The site on this target poses a mixed problem. Its centre is greasy and aromatic, built from phenylalanine, leucine, methionine and tyrosine side chains on neighbouring helices, while its rim carries lysines, a histidine and an aspartate. A binder has to cover the first without mishandling the second. The target is subunit E of bacterial NADH-quinone oxidoreductase, a component of the respiratory chain, and the binder is a 65-residue minibinder made of three helices. The structures and the binding effects are all computed, and any of them could be wrong.

Target sequence: MKVSFSPKALKEFNSFEGLFDNPKSRLLPTLHLAQREFGHLSTEVIDYVAALLNLPSAKVMQVASFYTMLHKKSVGKYEVTICTNITCAMMKSRELLAHTLKKLNVKEKDMTQDKKFTIRREECLGACDKAPALRINDTYYYNVTPEKLDKILESLPS
Starting binder sequence: SEHRVYIYMYEFFFKNLFKNEAEMRRDLDEFRREVEESGEFSDDELELFDELFEAAEELIDFMYS

In silico complex, binder last:
């Protein structure tokens, strides 16, 4: 039950030091990175981030809780995140994104009128070799065609 | 709606991930002003914004204490 950043994530974490000498200024970007890597900010993840930054765990917990609360209240029941980095290319992932926004009649990041869906893009989901990839909440989907996406969205309960 | 207040607040923090304390406080003040001057928000939404702005200021104080 030990958590640690992958080597790729640790490289990104170390790049924050070049931006800020103060570990308090690196807290939000580190929490964002941890949320992406681990899927949620458990107490184990919070303790790990606190140790990396040499900050009290209580401070990190309070910041993480506020950040997580804002995120949860900002999205619909299903947050559909479509990978749009260069390797997921470009044409197909962006076409999938456009298809989804049109089908659900929603702007990127907004919530559908039935409050069911929020659609957003992310530069990397770590699954570019299985593009187009997307995530709905904590579940990953790979090799997603528009037809497959339509079936997935139809299967999700209200 | 309450939901879109949280969208704006979450996006504010997302845009400020890579900013220092002074920049974050300045941008929060500007954001508060823009919300109040826009005319886009209902009284209920403005009330929720006020609650969240106060919480954000307290969080920033706590982060940098």

In the starting model, helix 1 of the binder does most of the work. Its Tyr6, Met9, Tyr10 and Phe13 cover target Phe66, Tyr67, Met69 and Leu70, and its Phe14 and Leu17 reach target His32. Helix 3 adds Leu59 against target Val63 and Phe66, with Phe62 and Met63 near target Lys59. This design is the first template.

Trial 1 combines Leu52→Ile and Phe62→His, both on helix 3. The pair is predicted to diminish binding severely. In the template, Leu52 just grazes target Phe66 and Met69, while Phe62 packs on target Lys59 and Gln62 and its backbone hydrogen-bonds to Lys59. The variant has no reliable modelled pose, so its new contacts cannot be read. Histidine's smaller, more polar ring may cover less here, but the pair leaves the blame unassigned. The template stays.

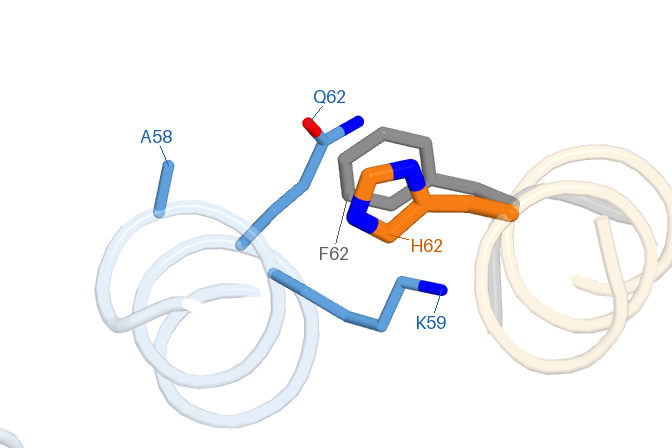
Phe62→His, with the old side chain in gray, the new one in orange and target Ala58, Lys59 and Gln62 in blue, the variant being laid onto the earlier pose. Throughout, dashed lines are the polar contacts of just the one model drawn; the text goes by what most predictions agree on, which may be fewer bonds.

Trial 2 makes two mutations on helix 1, Met9→Leu and Leu17→Thr. Together they are expected to reduce affinity. Leu9 still packs on target Leu70, as Met9 does. Leu17 sits against target Leu28, Pro29 and His32, and Thr17 holds none of them steadily, although Phe13 picks up Leu28. Threonine is probably too short and polar to fill that greasy spot. The template is unchanged.

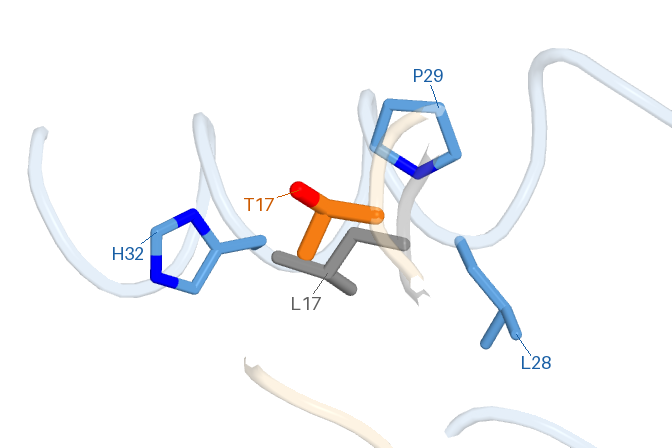
Leu17→Thr beside target Leu28, Pro29 and His32.

Trial 3 is a single mutation on helix 1, Ile7→Arg. The modelled interface improves, and Arg7 enters the template. Ile7 rests on target Ser74; Arg7 instead packs on target Lys109 and forms a salt bridge with target Asp110. Phe13 also gains target Tyr67, while Tyr10 gives up its hydrogen bond to that same tyrosine. The likely reason is charge: arginine offers Asp110 an opposite partner that isoleucine cannot.

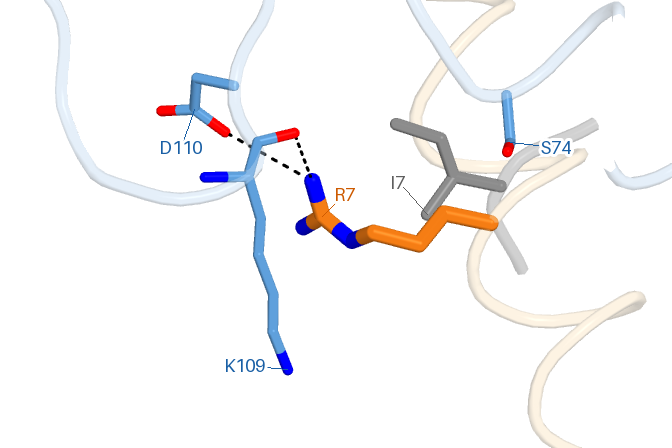
Ile7→Arg beside target Ser74, Lys109 and Asp110.

Trial 4 pairs Tyr6→Asp with Tyr10→Phe, both on helix 1. The result is a large predicted loss. Tyr6 lies across target Met69, Leu70, Lys73 and Ser74, and Tyr10 packs on target Tyr67, Leu70 and His71. No trustworthy pose exists for the variant. Aspartate is small and charged, so it may cover Met69 and Leu70 poorly, but the two mutations are not separated. Neither is kept.

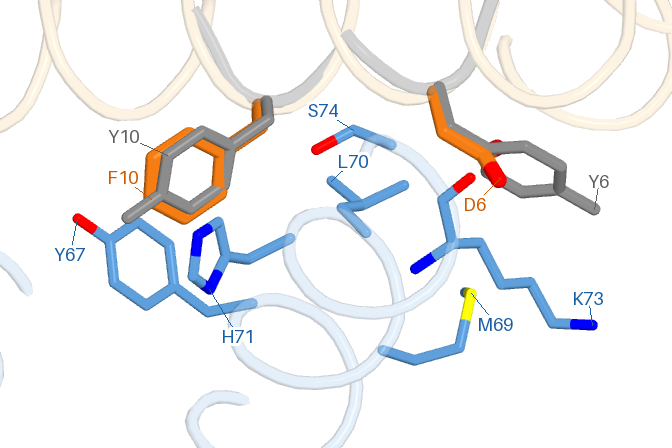
Tyr6→Asp and Tyr10→Phe laid onto the earlier pose, near target Tyr67, Met69, Leu70, His71, Lys73 and Ser74.

Trial 5 also changes two helix 1 residues: Met9→Lys and Phe14→Tyr. It is predicted to be strongly deleterious. Met9 packs on target Leu70 and Phe14 on target His32, and the model cannot place the variant with confidence. A charged lysine is a plausible mismatch for Leu70, though the share owed to Tyr14 is unknown. The template carries on as before.

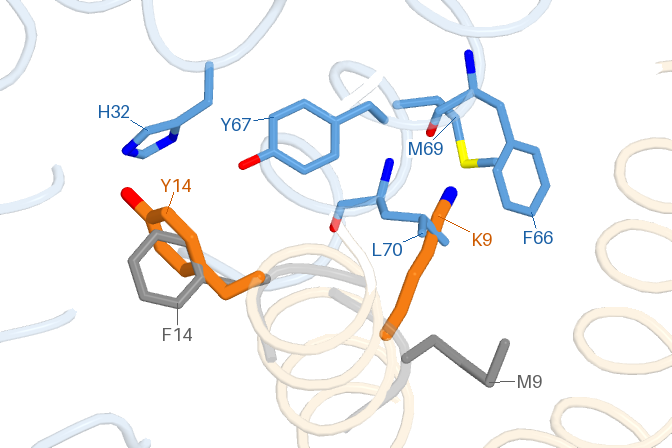
Met9→Lys and Phe14→Tyr laid onto the earlier pose, near target His32, Phe66, Tyr67, Met69 and Leu70.

Trial 6 is Glu21→Arg, on helix 2. On its own, this mutation is predicted to diminish binding. Neither side chain touches the target steadily. Elsewhere Phe13 gains target Leu28 and Leu52 gains target Leu70, while Tyr64 loses target Lys24. These shifts do not account for the outcome, so its cause stays open. Glu21 remains.

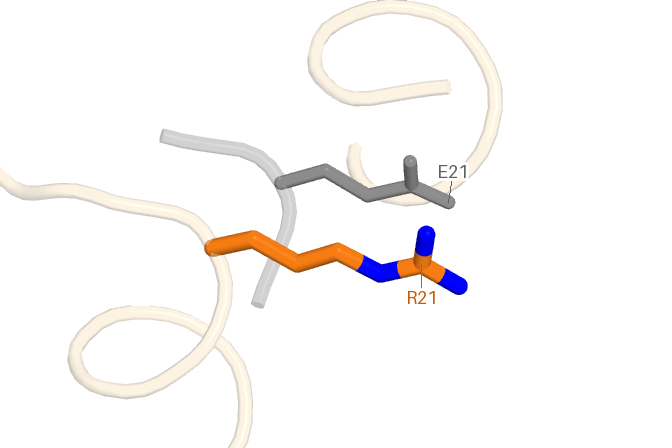
Glu21→Arg on helix 2, where no target residue is close enough to be drawn.

Trial 7 tests Ala55→Met on helix 3. The predicted effect is neutral, and the template keeps Ala55. Both side chains pack on target Phe66. Methionine's extra length brings no further target contact, which fits the flat result.

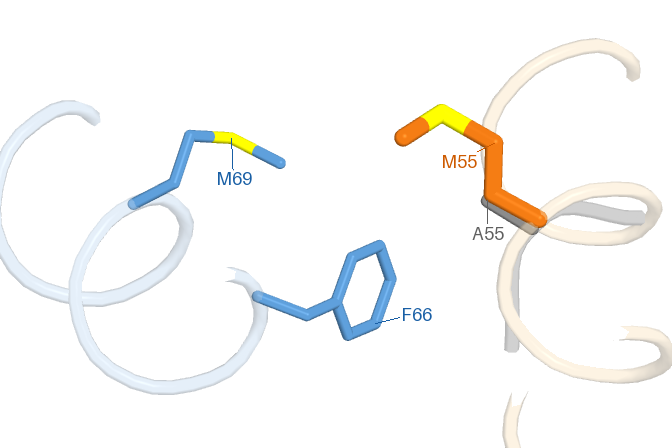
Ala55→Met beside target Phe66 and Met69.

Trial 8 brings together Met9→Trp on helix 1 and Leu52→Val on helix 3. Binding is predicted to weaken greatly. Met9 packs on target Leu70 and Leu52 grazes target Phe66, but the variant's own pose is unreliable. Tryptophan's bulk may not fit where methionine does; even so, Val52 could share responsibility. Both mutations are dropped.

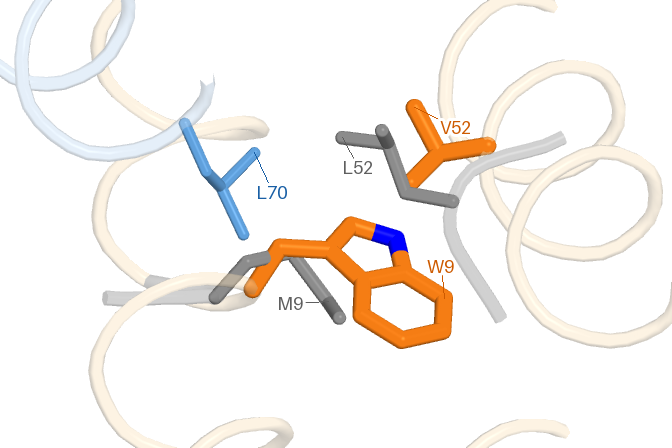
Met9→Trp and Leu52→Val, with target Leu70 drawn.

Trial 9 joins Tyr10→Val on helix 1 to Phe62→Lys on helix 3. The modelled interface deteriorates sharply. Val10 keeps target Leu70 but loses Tyr67 and His71. Lys62 keeps its backbone hydrogen bond to target Lys59 but no longer packs on Lys59 or Gln62. Leu17 also loses target His32, and Phe18 loses target Phe16. Valine is small and has no ring, which probably explains the lost contacts at position 10. The template does not move.

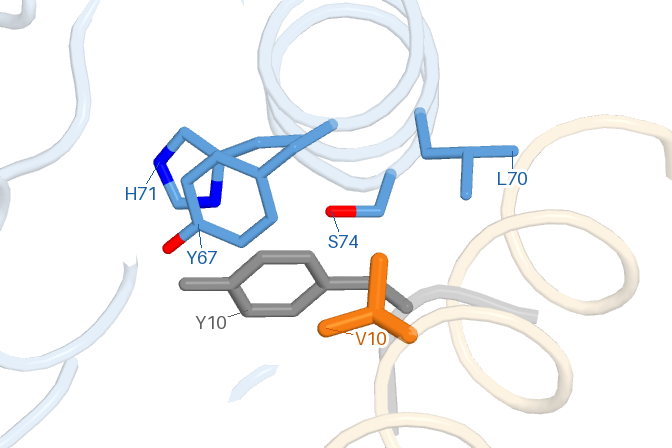
Tyr10→Val beside target Tyr67, Leu70, His71 and Ser74.

Trial 10 places Leu52→Glu and Leu59→Val together on helix 3. A large loss of affinity is expected. Leu52 only grazes target Phe66, whereas Leu59 packs on target Gln62, Val63 and Phe66. With no dependable pose, the new contacts are unknown. Glutamate's charge may sit badly near Phe66, but this trial cannot separate it from Val59. Both leucines stay.

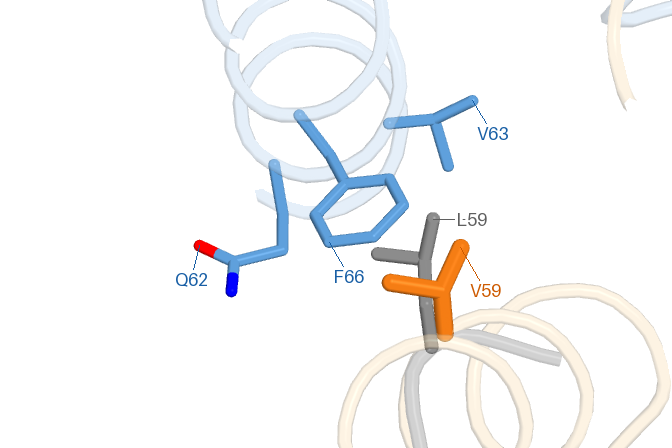
Leu59→Val laid onto the earlier pose, beside target Gln62, Val63 and Phe66.

Trial 11 returns to position 7 on helix 1 with Arg7→Phe. It is predicted to be deleterious. Phe7 still packs on target Lys109 and regains Ser74, but the salt bridge with target Asp110 is gone, and so is the one between the binder's Glu11 and target Lys109. A neutral ring cannot replace arginine's charge pairing, the probable reason for the decline. Arg7 stays in the template.

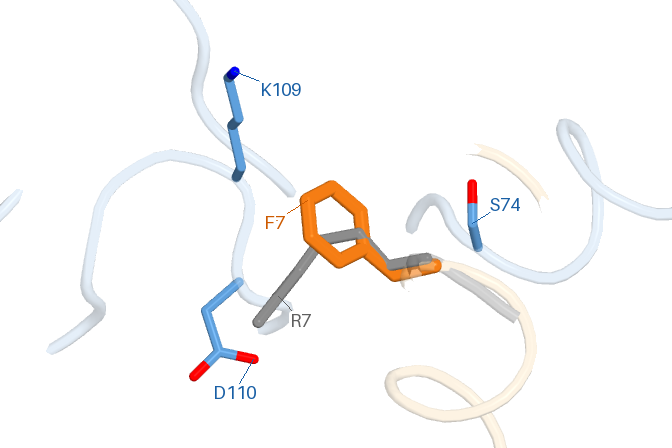
Arg7→Phe beside target Ser74, Lys109 and Asp110.

Trial 12 combines Phe14→Glu on helix 1 with Leu59→Val on helix 3. The pair is predicted to boost binding, and both mutations join the template. Phe14 packs on target His32; Glu14 hydrogen-bonds to it. Val59 keeps target Phe66 but lets go of Gln62 and Val63. Phe13 gains target Leu28 and Leu52 gains target Leu70, while His3 loses a hydrogen bond to the backbone of target Met111. Glutamate may suit His32 as a polar partner, although the gain belongs to the pair as tested.

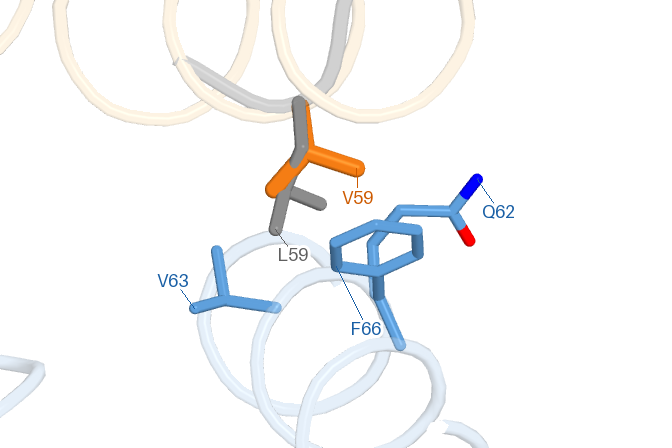
Leu59→Val beside target Gln62, Val63 and Phe66.

Trial 13 tries Ala55→Phe on helix 3 with Ser65→Tyr at the binder's C-terminal end. Affinity is expected to fall. Phe55 packs on target Phe66, as Ala55 does, and Tyr65 makes a backbone hydrogen bond to target Lys24, which Ser65 hardly meets. Nothing in these contacts explains the loss. The template keeps Ala55 and Ser65.

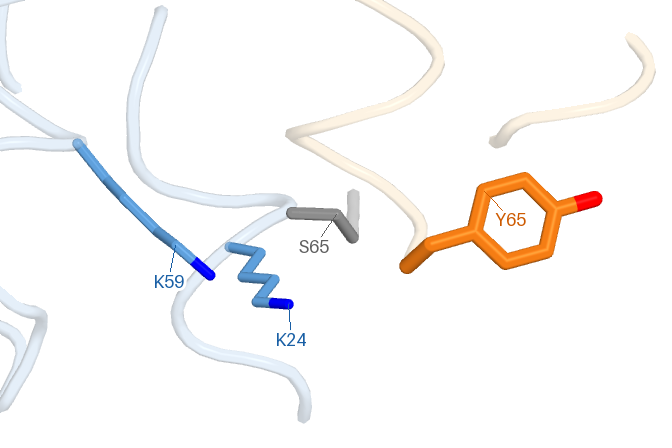
Ser65→Tyr beside target Lys24 and Lys59.

Trial 14 links Arg7→Tyr on helix 1 with Met63→Asn on helix 3. It carries a heavy predicted loss. Tyr7 packs on target Ser74, Lys109 and Arg120 but has no salt bridge with Asp110. Met63 packs on target Leu28, whereas Asn63 makes just slight contact with target Lys24, Leu27, Lys59 and Val63. His3 also leaves target Ser74. Tyrosine's lack of positive charge probably contributes, by an amount the pair cannot show. Neither mutation is kept.

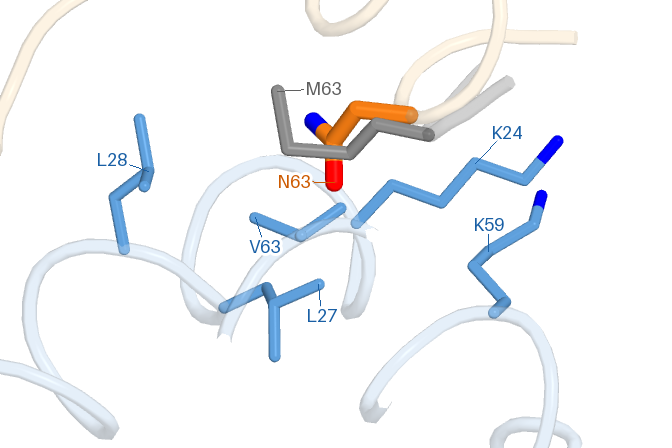
Met63→Asn beside target Lys24, Leu27, Leu28, Lys59 and Val63.

Trial 15 sets Leu17→Met on helix 1 alongside Ala55→Gly on helix 3. The combination is predicted to be beneficial, and the template takes both. Leu17 packs on target Leu28 and His32; Met17 holds these and adds Pro29 and Tyr67. Gly55, by contrast, hardly meets target Phe66. Methionine's longer, flexible chain probably explains the wider reach, but the gain is not isolated to it.

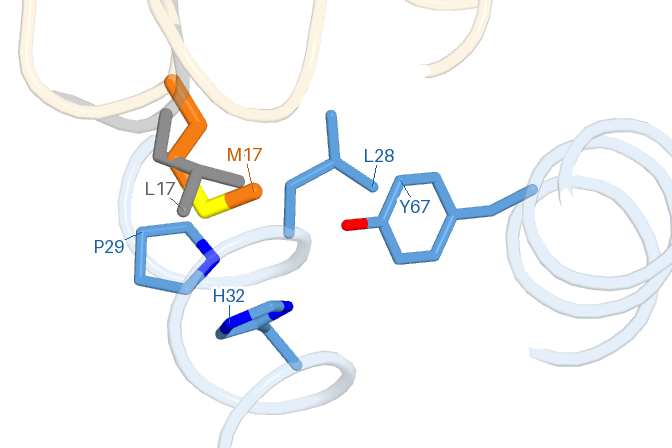
Leu17→Met beside target Leu28, Pro29, His32 and Tyr67.

Trial 16 is the single mutation Gly55→Ser on helix 3. Predicted binding is essentially unchanged, so Gly55 remains. Ser55 packs on target Phe66, which Gly55 barely reaches. That small contact seems to add little.

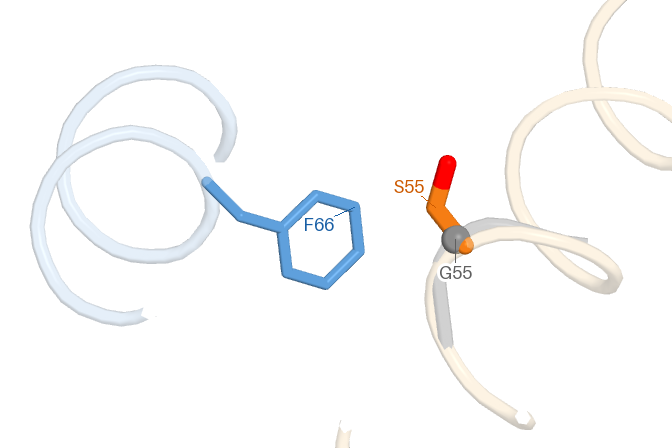
Gly55→Ser beside target Phe66.

Trial 17 couples Tyr6→Asn on helix 1 with Met63→Phe on helix 3. The modelled interface deteriorates by a wide margin. Asn6 keeps target Lys73 and Ser74 but loses Met69 and Leu70. Phe63 packs on target Leu27, Leu28 and Val63, yet the backbone hydrogen bonds that Met63 makes with target Ser25 vanish, as does Ser65's to target Asn22. Scattered gains by Arg7, Tyr10 and Phe18 do not compensate. Asparagine is probably too small and polar to cover Met69 and Leu70, though Phe63 may matter equally. The template holds.

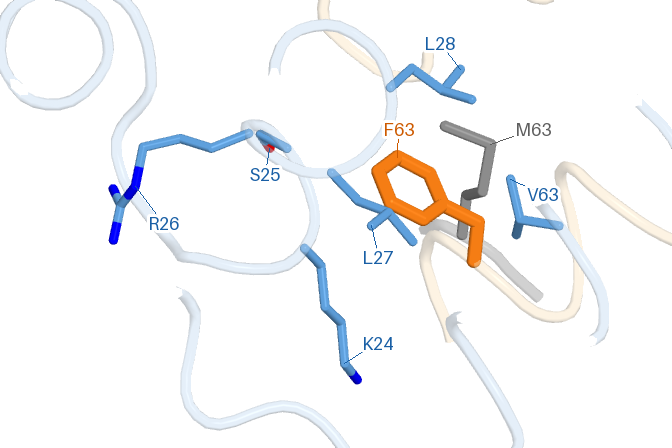
Met63→Phe beside target Lys24, Ser25, Arg26, Leu27, Leu28 and Val63, with the old binder laid onto the new pose.

Trial 18 swaps a hydroxyl between two helix 1 rings, Tyr10→Phe and Phe13→Tyr. The swap is predicted to diminish binding. Phe10 keeps target Tyr67, Leu70 and His71. Tyr13 keeps Phe66, Tyr67 and Leu70 but loses Leu28, perhaps because its added hydroxyl suits that greasy neighbour less well. Val59 gains target Val63, while the backbone hydrogen bonds from Met63 to Ser25 and from Ser65 to Asn22 disappear. Both mutations are rejected.

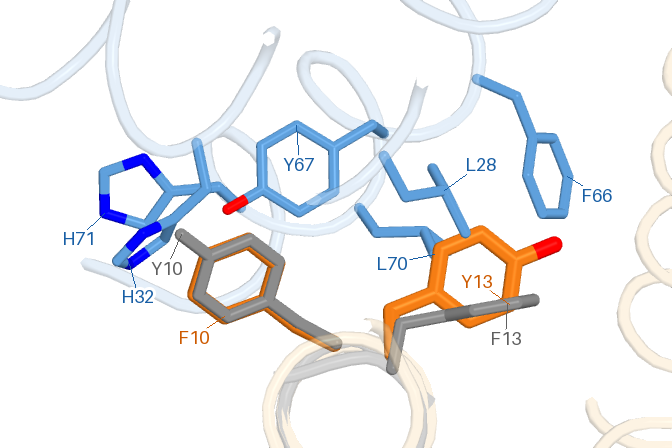
Tyr10→Phe and Phe13→Tyr beside target Leu28, His32, Phe66, Tyr67, Leu70 and His71.

The best design overall is therefore the template set in trial 15, carrying Arg7, Glu14, Met17, Gly55 and Val59. It is predicted to bind far better than the starting design, through a confidently modelled interface.

Best binder sequence: SEHRVYRYMYEFFEKNMFKNEAEMRRDLDEFRREVEESGEFSDDELELFDELFEGAEEVIDFMYS

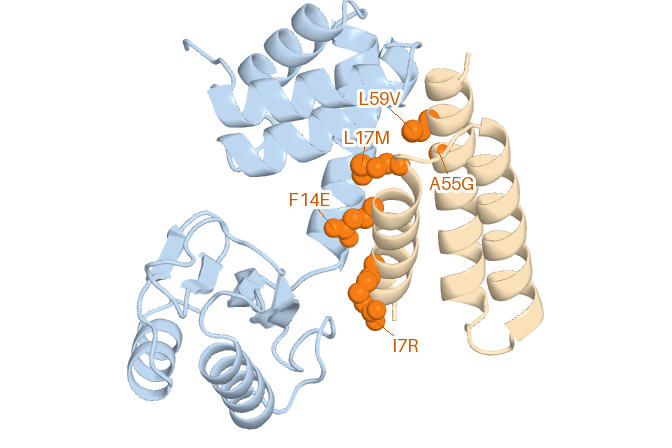
The whole final complex, with the target in pale blue, the binder in pale orange and the side chains that differ from the start as orange spheres.

For this target, the predictions favor a helix 1 that is greasy and aromatic at its centre and charged where the target's rim is charged. The clearest lesson is at position 7, where single mutations favor arginine, facing Asp110, over isoleucine and phenylalanine. Glu11 complements it by pairing with target Lys109.

Tyr6, Met9, Tyr10 and Phe13 form the core over target Phe66, Tyr67, Met69 and Leu70. Every replacement tried there comes in a losing pair, so keeping them is the safer choice, without proof that each is essential. Position 14 looks suited to glutamate near His32, and position 17 to a long, greasy side chain such as methionine; both readings rest on paired mutations.

On helix 3, Phe62 and Met63 are best left alone, as is Leu52, on similarly shared evidence. Valine is acceptable at 59 beside Glu14. Position 55 tolerates small changes and methionine, with little to gain, while phenylalanine appears there only in a losing pair. Glu21 should stay, even though its contacts do not say why. Above all, the predictions advise against putting small polar or charged side chains over the greasy centre, and against giving up the charge pairing with Asp110.